Engineer: The target is the Pyrococcus furiosus glycosyltransferase subfamily 4-like N-terminal domain-containing protein.

Target sequence: MDLAILSSYGLNSDGGGVKVYTQNLVKALQKRGIRLFLLIRKGEPTEVEEKLSKNQVFYVIKATRRLNKLKPKFVLSQGGWFTVIPTMIYKMLHPKAKIIHLYHTHCDPPKSVKQKIARNPSSHHL

Starting nanobody, numbered sequentially: QVQLQESGGGLVQAGGSLRLSCAASGNTSSKDPYGWYRQAPGKEREFVAAINYDGDGRYADSVKGRFTISRDNAKNTVYLQMNSLKPEDTAVYYCASGARSYWGQGTQVTVSS

Predicted structure:
């Protein structure tokens, strides 16, 4: 197995810049035959996504166990401390593994609530 | 391109068993993950089971201990053994792969009380 991705959200989420980027990255990697698996905190499980726990502490425990079983060559930590800790533990136990941290891409989506700002007609004498 | 074909559905009494098959063809790998999903009338499609790259099965809570996923890599076929069936297991069962890019046409499972 080539790549494990640790994330708050998986592939089946509403739109948002960070989520759309992750979905496009995963699609591109799969087209290239990369064997990947997602360990997620929220969302529905799929054949490539395992929901571990909404609770961040339990996520750390379960992700550590799952990484040691999956033995990926690469780990992508995409989120806060709860993705970094299991990744670093895995690196200590498997020194040949390669680790990638995407600090700026927290797995929380942007808020989907957008106010539709109706454009007011301009006043003729203003 | 991947083609998936489900079979083995039917009518069974509560407490009975069925084995579903998902035959895969096309550009497949013997270690690809596969998932089973189901959709009852008027409900959203839900995850049932998946088989991982390492051969481990994962299950929805509603089917744990009753359903078993397995595969035969020589036949490019994934199985779902369904035991102790309940009326609430009645649905169309779908096989999927490629991160849900490829789907079969489904097989009907009906569990009578």
């Amino acid at each position: 197995m080539d790549l494990a991705i640790l994330s708050s959200y998986g592939l089946n989420s509403d739109g948002g810049g960070v989520k759309v980027y992750t979905q496009n990255l995963v699609k591109a990697l799969q087209k290239r035959g990369i064997r990947l698996f997602l360990l997620i905190r929220k969302g529905e499980p799929t054949e490539v996504e395992e929901k571990l726990s909404k609770n961040q502490v339990f996520y750390v425990i379960k992700a550590t166990r799952r990484l040691n079983k999956l033995k990926p060559k690469f780990v992508l930590s995409q989120g806060g401390w709860f993705t970094v800790i299991p990744t670093m533990i895995y690196k200590m136990l498997h020194p040949k593994a390669k680790i990638i941290h995407l600090y700026h891409t927290h797995c929380d989506p942007p808020k989907s609530v957008k106010q539709k700002i109706a454009r007011n007609p301009s006043s003729h004498h203003l | 391109q991947v083609q998936l074909q489900e079979s083995g559905g039917g009518l069974v009494q509560a407490g009975g068993s069925l084995r579903l098959s998902c035959a895969a063809s096309g550009n497949t790998s013997s270690k690809d993950p596969y998932g089973w999903y189901r959709q009852a009338p008027g409900k959203e499609r839900e995850f049932v089971a998946a088989i991982n790259y390492d051969g481990d099965g994962r299950y929805a809570d509603s089917v744990k201990g009753r359903f078993t996923i397995s595969r035969d890599n020589a036949k490019n076929t994934v199985y779902l053994q369904m035991n102790s069936l309940k009326p609430e297991d009645t649905a169309v069962y779908y096989c999927a792969s490629g991160a849900r890019s490829y789907w079969g046409q489904g097989t009907q499972v009906t569990v009578s009380s």

All structures and outcomes here are model predictions, untested by experiment.

Which way does predicted binding move with binder mutations Asp56 to Tyr and Gly98 to Arg?

Analyst: Downward: predicted binding deteriorates. Position 56 trades a salt bridge with target Lys69 for a glancing contact with target Glu50. Arg98, like the glycine, only grazes target Gln30 and Glu47. The start remains the running best.

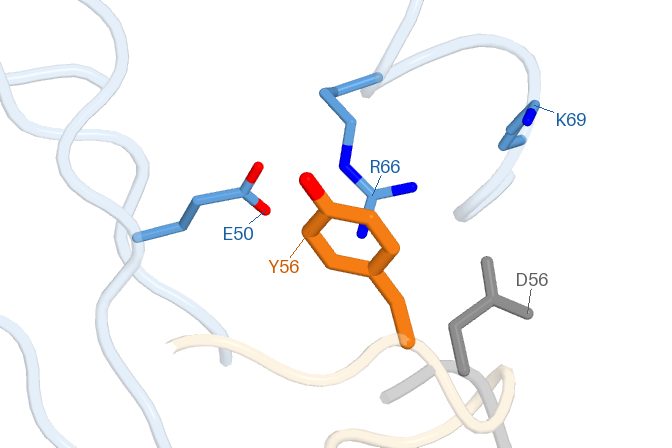
Asp56 to Tyr near target Glu50, Arg66 and Lys69, with the old side chain gray, the new orange and the target blue. In every panel, a dashed line is a polar contact in that particular model; some don't hold up in repeat predictions, and the text doesn't count them.

Engineer: Does Asp56 to Tyr with Ala99 to Gln weaken or strengthen the modelled association?

Analyst: Neither, by prediction, so the start stays. Tyr56 rests against target Glu50 and Arg66, Gln99 reaches target Gln30, and binder Asp32 pairs with target Arg35. These gains may offset losing the salt bridge to target Lys69 and hydrogen bonds to target Glu47.

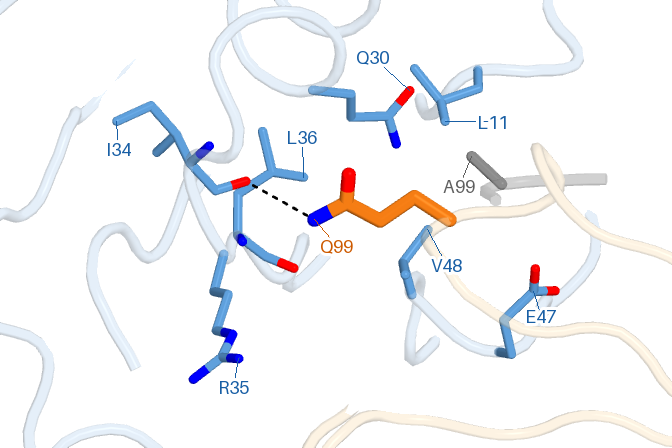
Ala99 to Gln near target Gln30, Leu36, Glu47 and Val48.

Engineer: Would Lys31 to Asp, Asn52 to Lys, Arg58 to Lys and Ala99 to Phe be expected to raise or lower binding?

Analyst: Lower it sharply, the model predicts. No reliable bound arrangement emerges. Arg58 had hydrogen-bonded to the target backbone at Thr46, Glu47 and Glu49, a network lysine may struggle to reproduce, though no mutation is isolated.

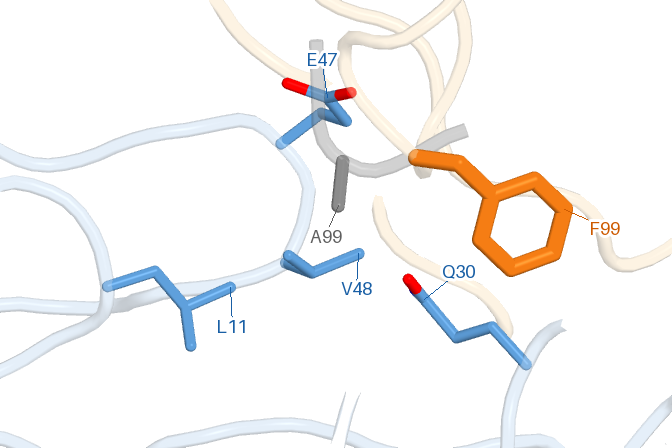
Ala99 to Phe, overlaid on the earlier pose, near target Gln30, Glu47 and Val48.

Engineer: Would you keep or drop Pro33 to Ala, Asn52 to Pro, Tyr53 to Phe and Asp56 to Phe?

Analyst: Drop them; predicted binding suffers badly, and the binder's placement becomes uncertain. Phenylalanines cannot supply the former side-chain bonds to target Lys69 and the target's Leu36 backbone, and proline might distort the CDR2 loop.

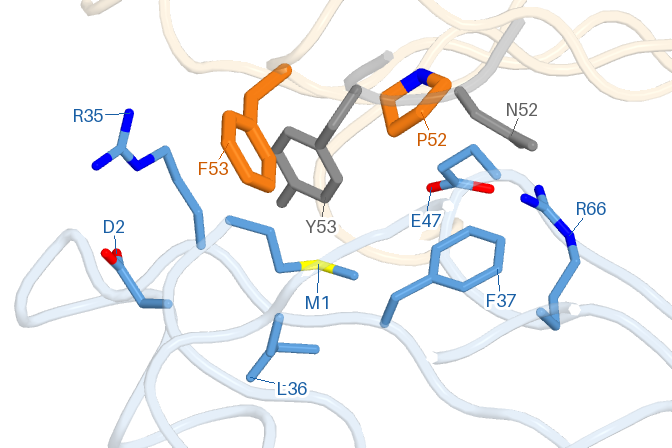
Tyr53 to Phe and Asn52 to Pro near target Arg35, Leu36 and Phe37.

Engineer: In which direction do Lys31 to Tyr and Pro33 to Ala take computed binding?

Analyst: Steeply downward in the model, with no dependable docking. Lys31 sat unfavorably near the positive target Arg35, while Pro33 lay against target Glu47 and Val48. Those contacts don't reveal which mutation is responsible.

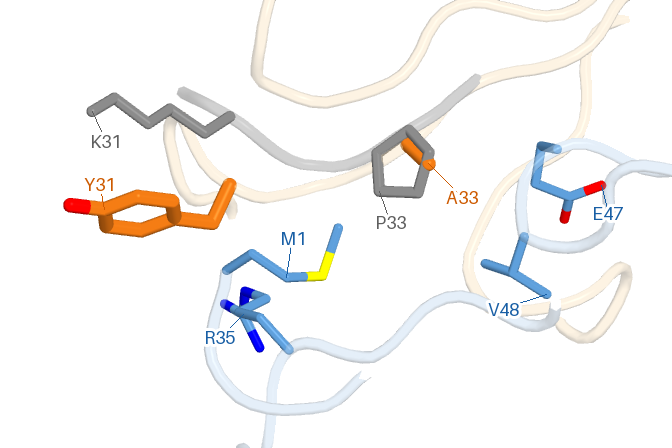
Pro33 to Ala and Lys31 to Tyr near target Arg35, Glu47 and Val48.

Engineer: Do Ser29 to Ala and Tyr53 to Ile strengthen or weaken the predicted association?

Analyst: They weaken it, as modelled. Position 29 gains only a faint touch on target Arg35. Ile53 loses the tyrosine's contacts with target Met1, Arg35, Leu36 and Phe37, and leaving those unreplaced plausibly hurts.

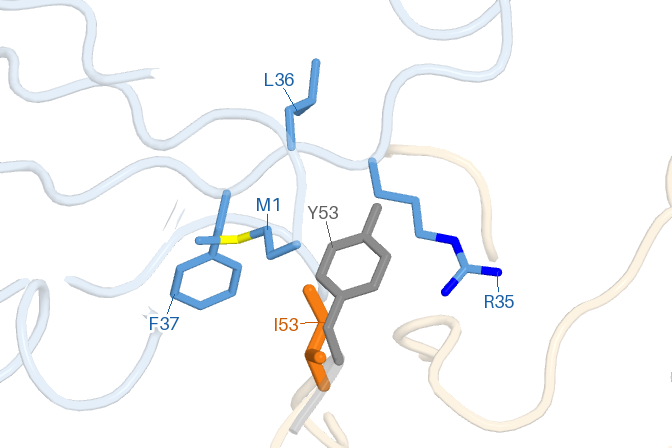
Tyr53 to Ile near target Met1, Arg35, Leu36 and Phe37.

Engineer: Relative to the running best, would Ser101 to Arg be expected to raise or lower binding?

Analyst: Neither; predicted binding is about unchanged. Neither side chain steadily engages the target, and a new salt bridge between binder Asp32 and target Arg35 brings no evident benefit.

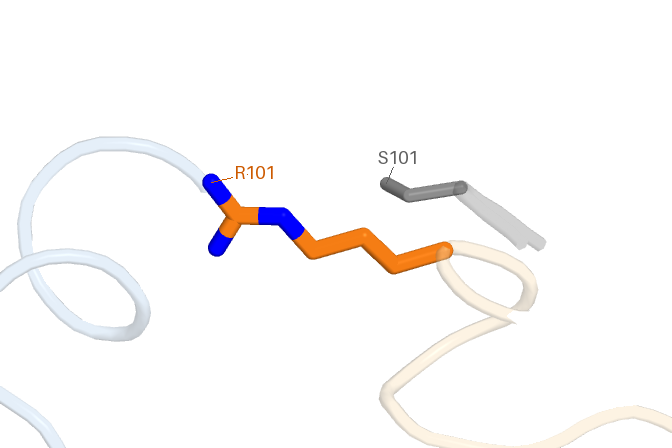
Ser101 to Arg, with no target residue close enough to draw.

Engineer: Keep or drop Pro33 to Trp, Asn52 to Trp, Tyr53 to Leu and Arg58 to Trp?

Analyst: Drop them and retain the start; computed binding falls greatly, without a trustworthy complex. The original residues already fit against target Phe37 and Glu47, so three bulky tryptophans may overcrowd that surface.

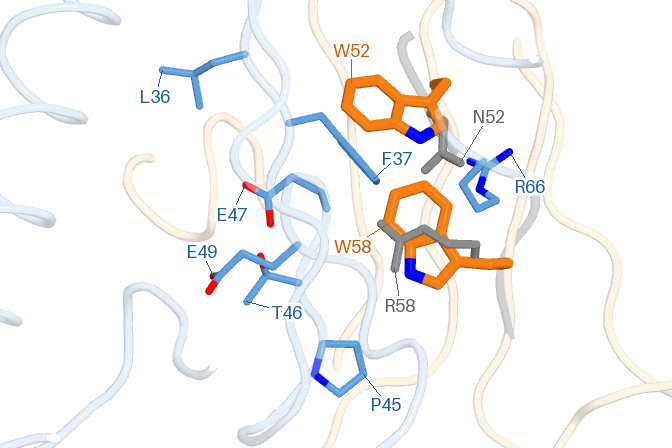
Arg58 to Trp and Asn52 to Trp, overlaid on the earlier pose, near target Phe37, Thr46 and Glu47.

Engineer: Which way does modelled binding go with Lys31 to Ser, Pro33 to Ala, Asn52 to Leu and Asp56 to Tyr?

Analyst: Upward: predicted binding improves, making this the running best. Ser31 meets target Arg35 without lysine's repulsion, Ala33 still touches target Glu47, and Leu52 offers target Phe37 a hydrophobic partner. Tyr56 gives up the salt bridge but lies against target Phe37, Arg66, Lys69 and Leu70, hydrogen-bonding to Glu50 and Arg66. Binder Tyr53 loses its bond to target Leu36. Ala33 and Tyr56 also appear in losing trials, so the combination seems to matter.

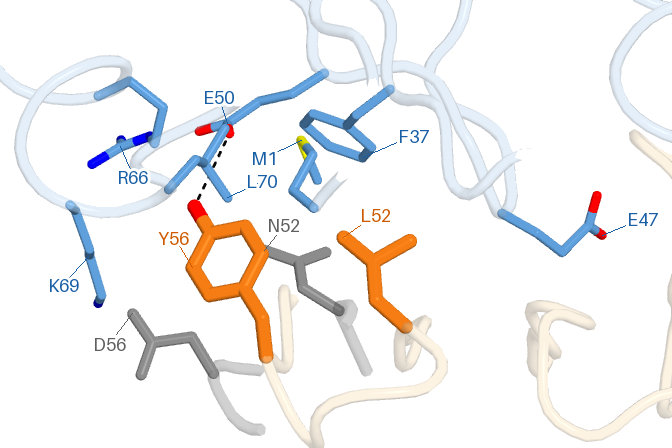
Asp56 to Tyr and Asn52 to Leu near target Phe37, Glu50, Arg66, Lys69 and Leu70.

Engineer: Does binder Gly35 to Ile weaken or strengthen that modelled association?

Analyst: It weakens it greatly, by prediction. Glycine hardly touched target Glu47, whereas isoleucine presses against it and Thr46. Binder Tyr37 and Arg100 lose their hydrogen bonds to that glutamate. Although other bonds form, glycine probably leaves room that Glu47 needs.

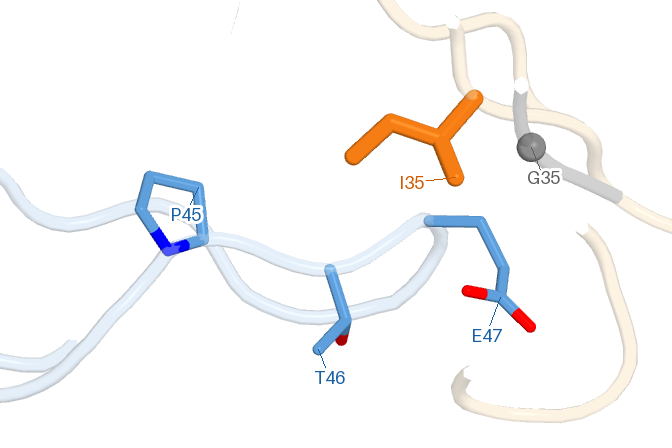
Gly35 to Ile near target Pro45, Thr46 and Glu47.

Engineer: Would Gly35 to Tyr, Ala50 to Gly, Tyr53 to Thr and Tyr56 to Pro raise or lower predicted binding?

Analyst: Lower it severely, the model suggests, with no settled placement. Crowding target Glu47, removing Ala50's contact with it and losing Tyr56's broad packing could all contribute.

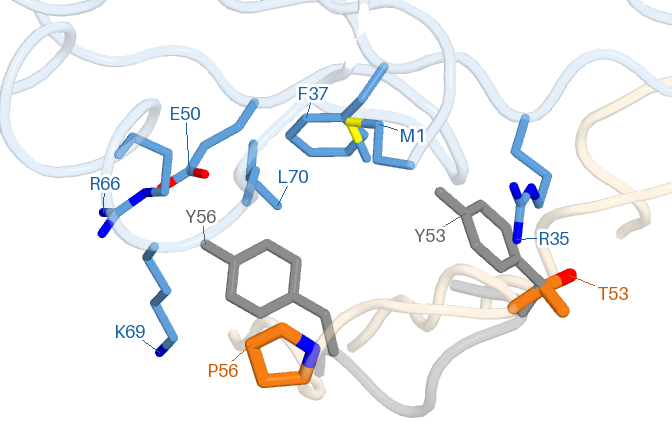
Tyr56 to Pro and Tyr53 to Thr, overlaid on the earlier pose, near target Arg35, Phe37 and Arg66.

Engineer: Would you keep Tyr53 to Trp or drop it?

Analyst: Either way; predicted binding hardly shifts, so the running best stands. Tryptophan still covers target Met1 and Arg35 and adds Leu36, but the hydrogen bond to Met1 goes, as does binder Tyr56's contact with target Phe37.

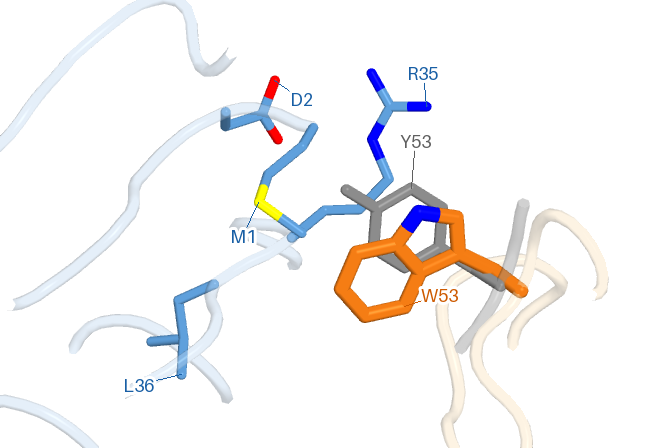
Tyr53 to Trp near target Met1, Arg35 and Leu36.

Engineer: Which direction does computed binding take with Gly98 to Arg alone?

Analyst: Upward in the prediction, and Arg98 joins the running best. Glycine only skimmed target Glu47, while arginine reaches across to pack against target Gln30. That apparently outweighs binder Tyr56 losing its contact with target Phe37 and its bond to target Glu50.

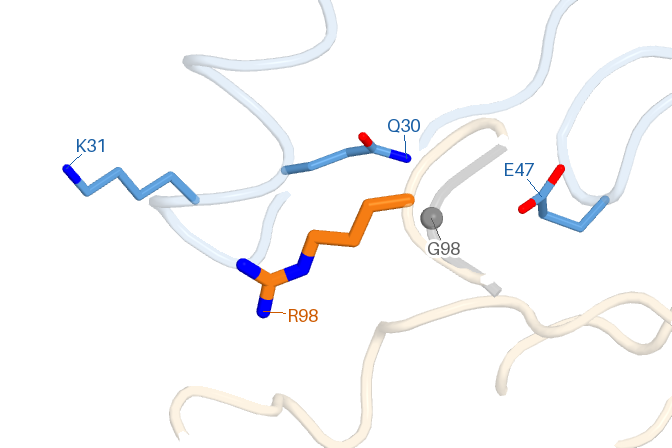
Gly98 to Arg near target Gln30, Lys31 and Glu47.

Engineer: Is Leu52 to Ser predicted to strengthen or weaken the association?

Analyst: It weakens the modelled association drastically, leaving no convincing bound structure. Leucine sat against target Phe37, as the original asparagine did, and serine is probably too small to cover that ring.

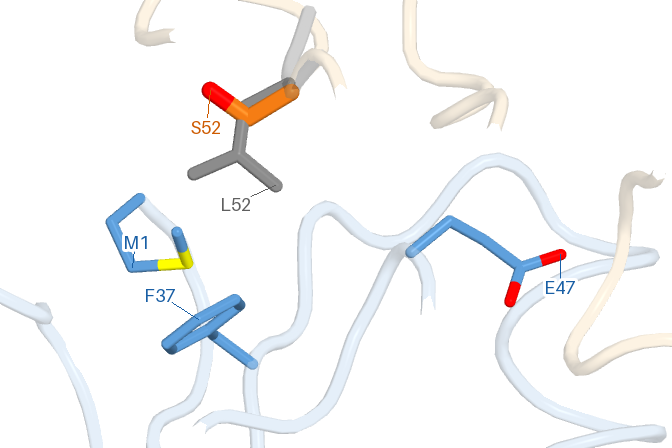
Leu52 to Ser, overlaid on the earlier pose, near target Met1, Phe37 and Glu47.

Engineer: Would Leu52 to Ile with Tyr53 to Ala be expected to raise or lower binding?

Analyst: Raise it, by prediction, so both carry forward. Ile52 maintains contact with target Phe37. Ala53 keeps touching target Arg35 but releases Met1. Binder Asp54 now hydrogen-bonds to the target's Met1 backbone and forms a salt bridge with Arg35, while binder Ser31 loses its bond to that arginine. Removing the ring may let Asp54 approach, though the mutations aren't tested separately.

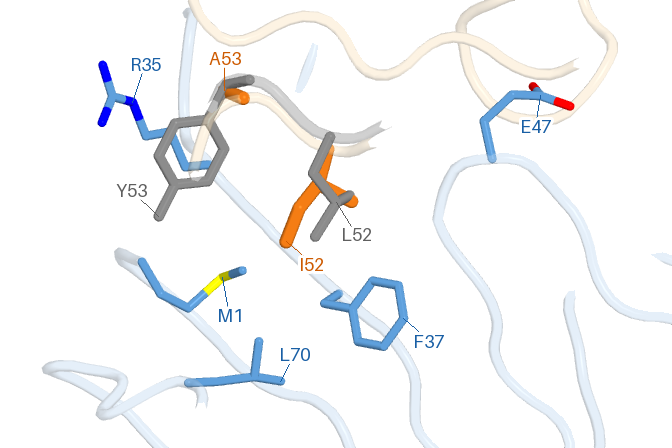
Leu52 to Ile and Tyr53 to Ala near target Met1, Arg35 and Phe37.

Engineer: Keep or drop Arg100 to Thr?

Analyst: Drop it; expected binding suffers. The backbone hydrogen bond to target Glu47 survives, but packing against target Asn12 and Thr46 disappears, presumably because threonine is too short.

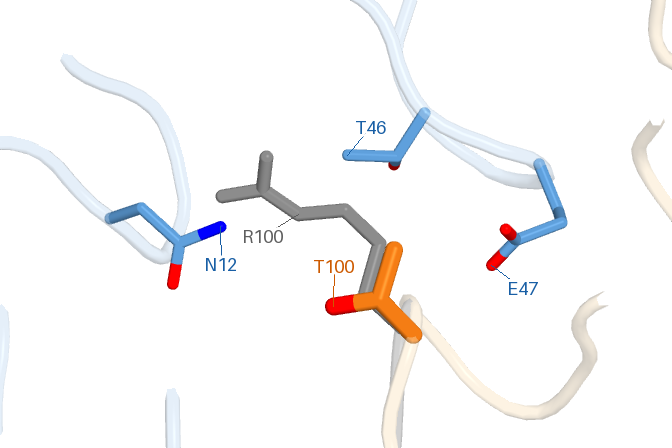
Arg100 to Thr near target Asn12, Thr46 and Glu47.

Engineer: Which design is best overall?

Analyst: The one carrying Lys31 to Ser, Pro33 to Ala, Asn52 to Ile, Tyr53 to Ala, Asp56 to Tyr and Gly98 to Arg. It is predicted to bind far better than the start, with a confidently modelled interface.

Its sequence: QVQLQESGGGLVQAGGSLRLSCAASGNTSSSDAYGWYRQAPGKEREFVAAIIADGYGRYADSVKGRFTISRDNAKNTVYLQMNSLKPEDTAVYYCASRARSYWGQGTQVTVSS

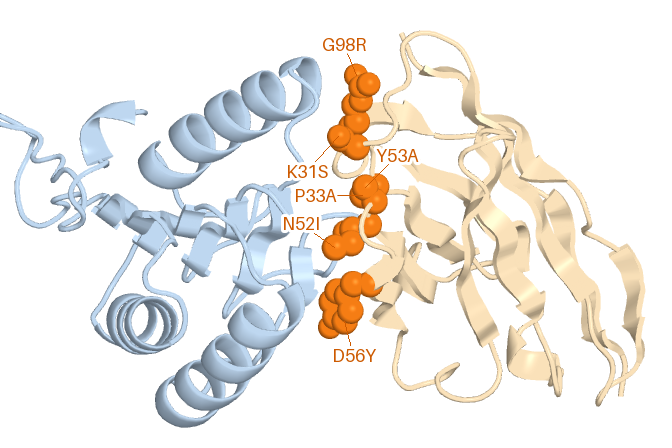
The final complex, with the target pale blue, the binder pale orange and side chains that differ from the start as orange spheres.

Engineer: What does this target want from a binder?

Analyst: The predictions favor a roomy, hydrogen-bonding site for target Glu47: small binder residues at 33, 35 and 50, with bonds from Tyr37 and the backbone at 99 and 100. Binder Arg58 holds the neighboring target backbone, and binder Phe47 covers target Pro45 and Thr46.

They also favor a medium hydrophobic side chain at 52 against target Phe37, and tyrosine at 56 along the target helix bearing Arg66, Lys69 and Leu70. Near target Arg35, small neutral residues at 31 and 53 accompany an acidic Asp54. Long arginines at 98 and 100 reach target Gln30 and Asn12, respectively.

They disfavor bulk at binder 35, serine at 52 and shortening 100 to threonine. Replacing Arg58 looks risky, though it is only tried in combinations. Context matters, since Ala33, Tyr56 and Arg98 each appear in both losing and winning designs.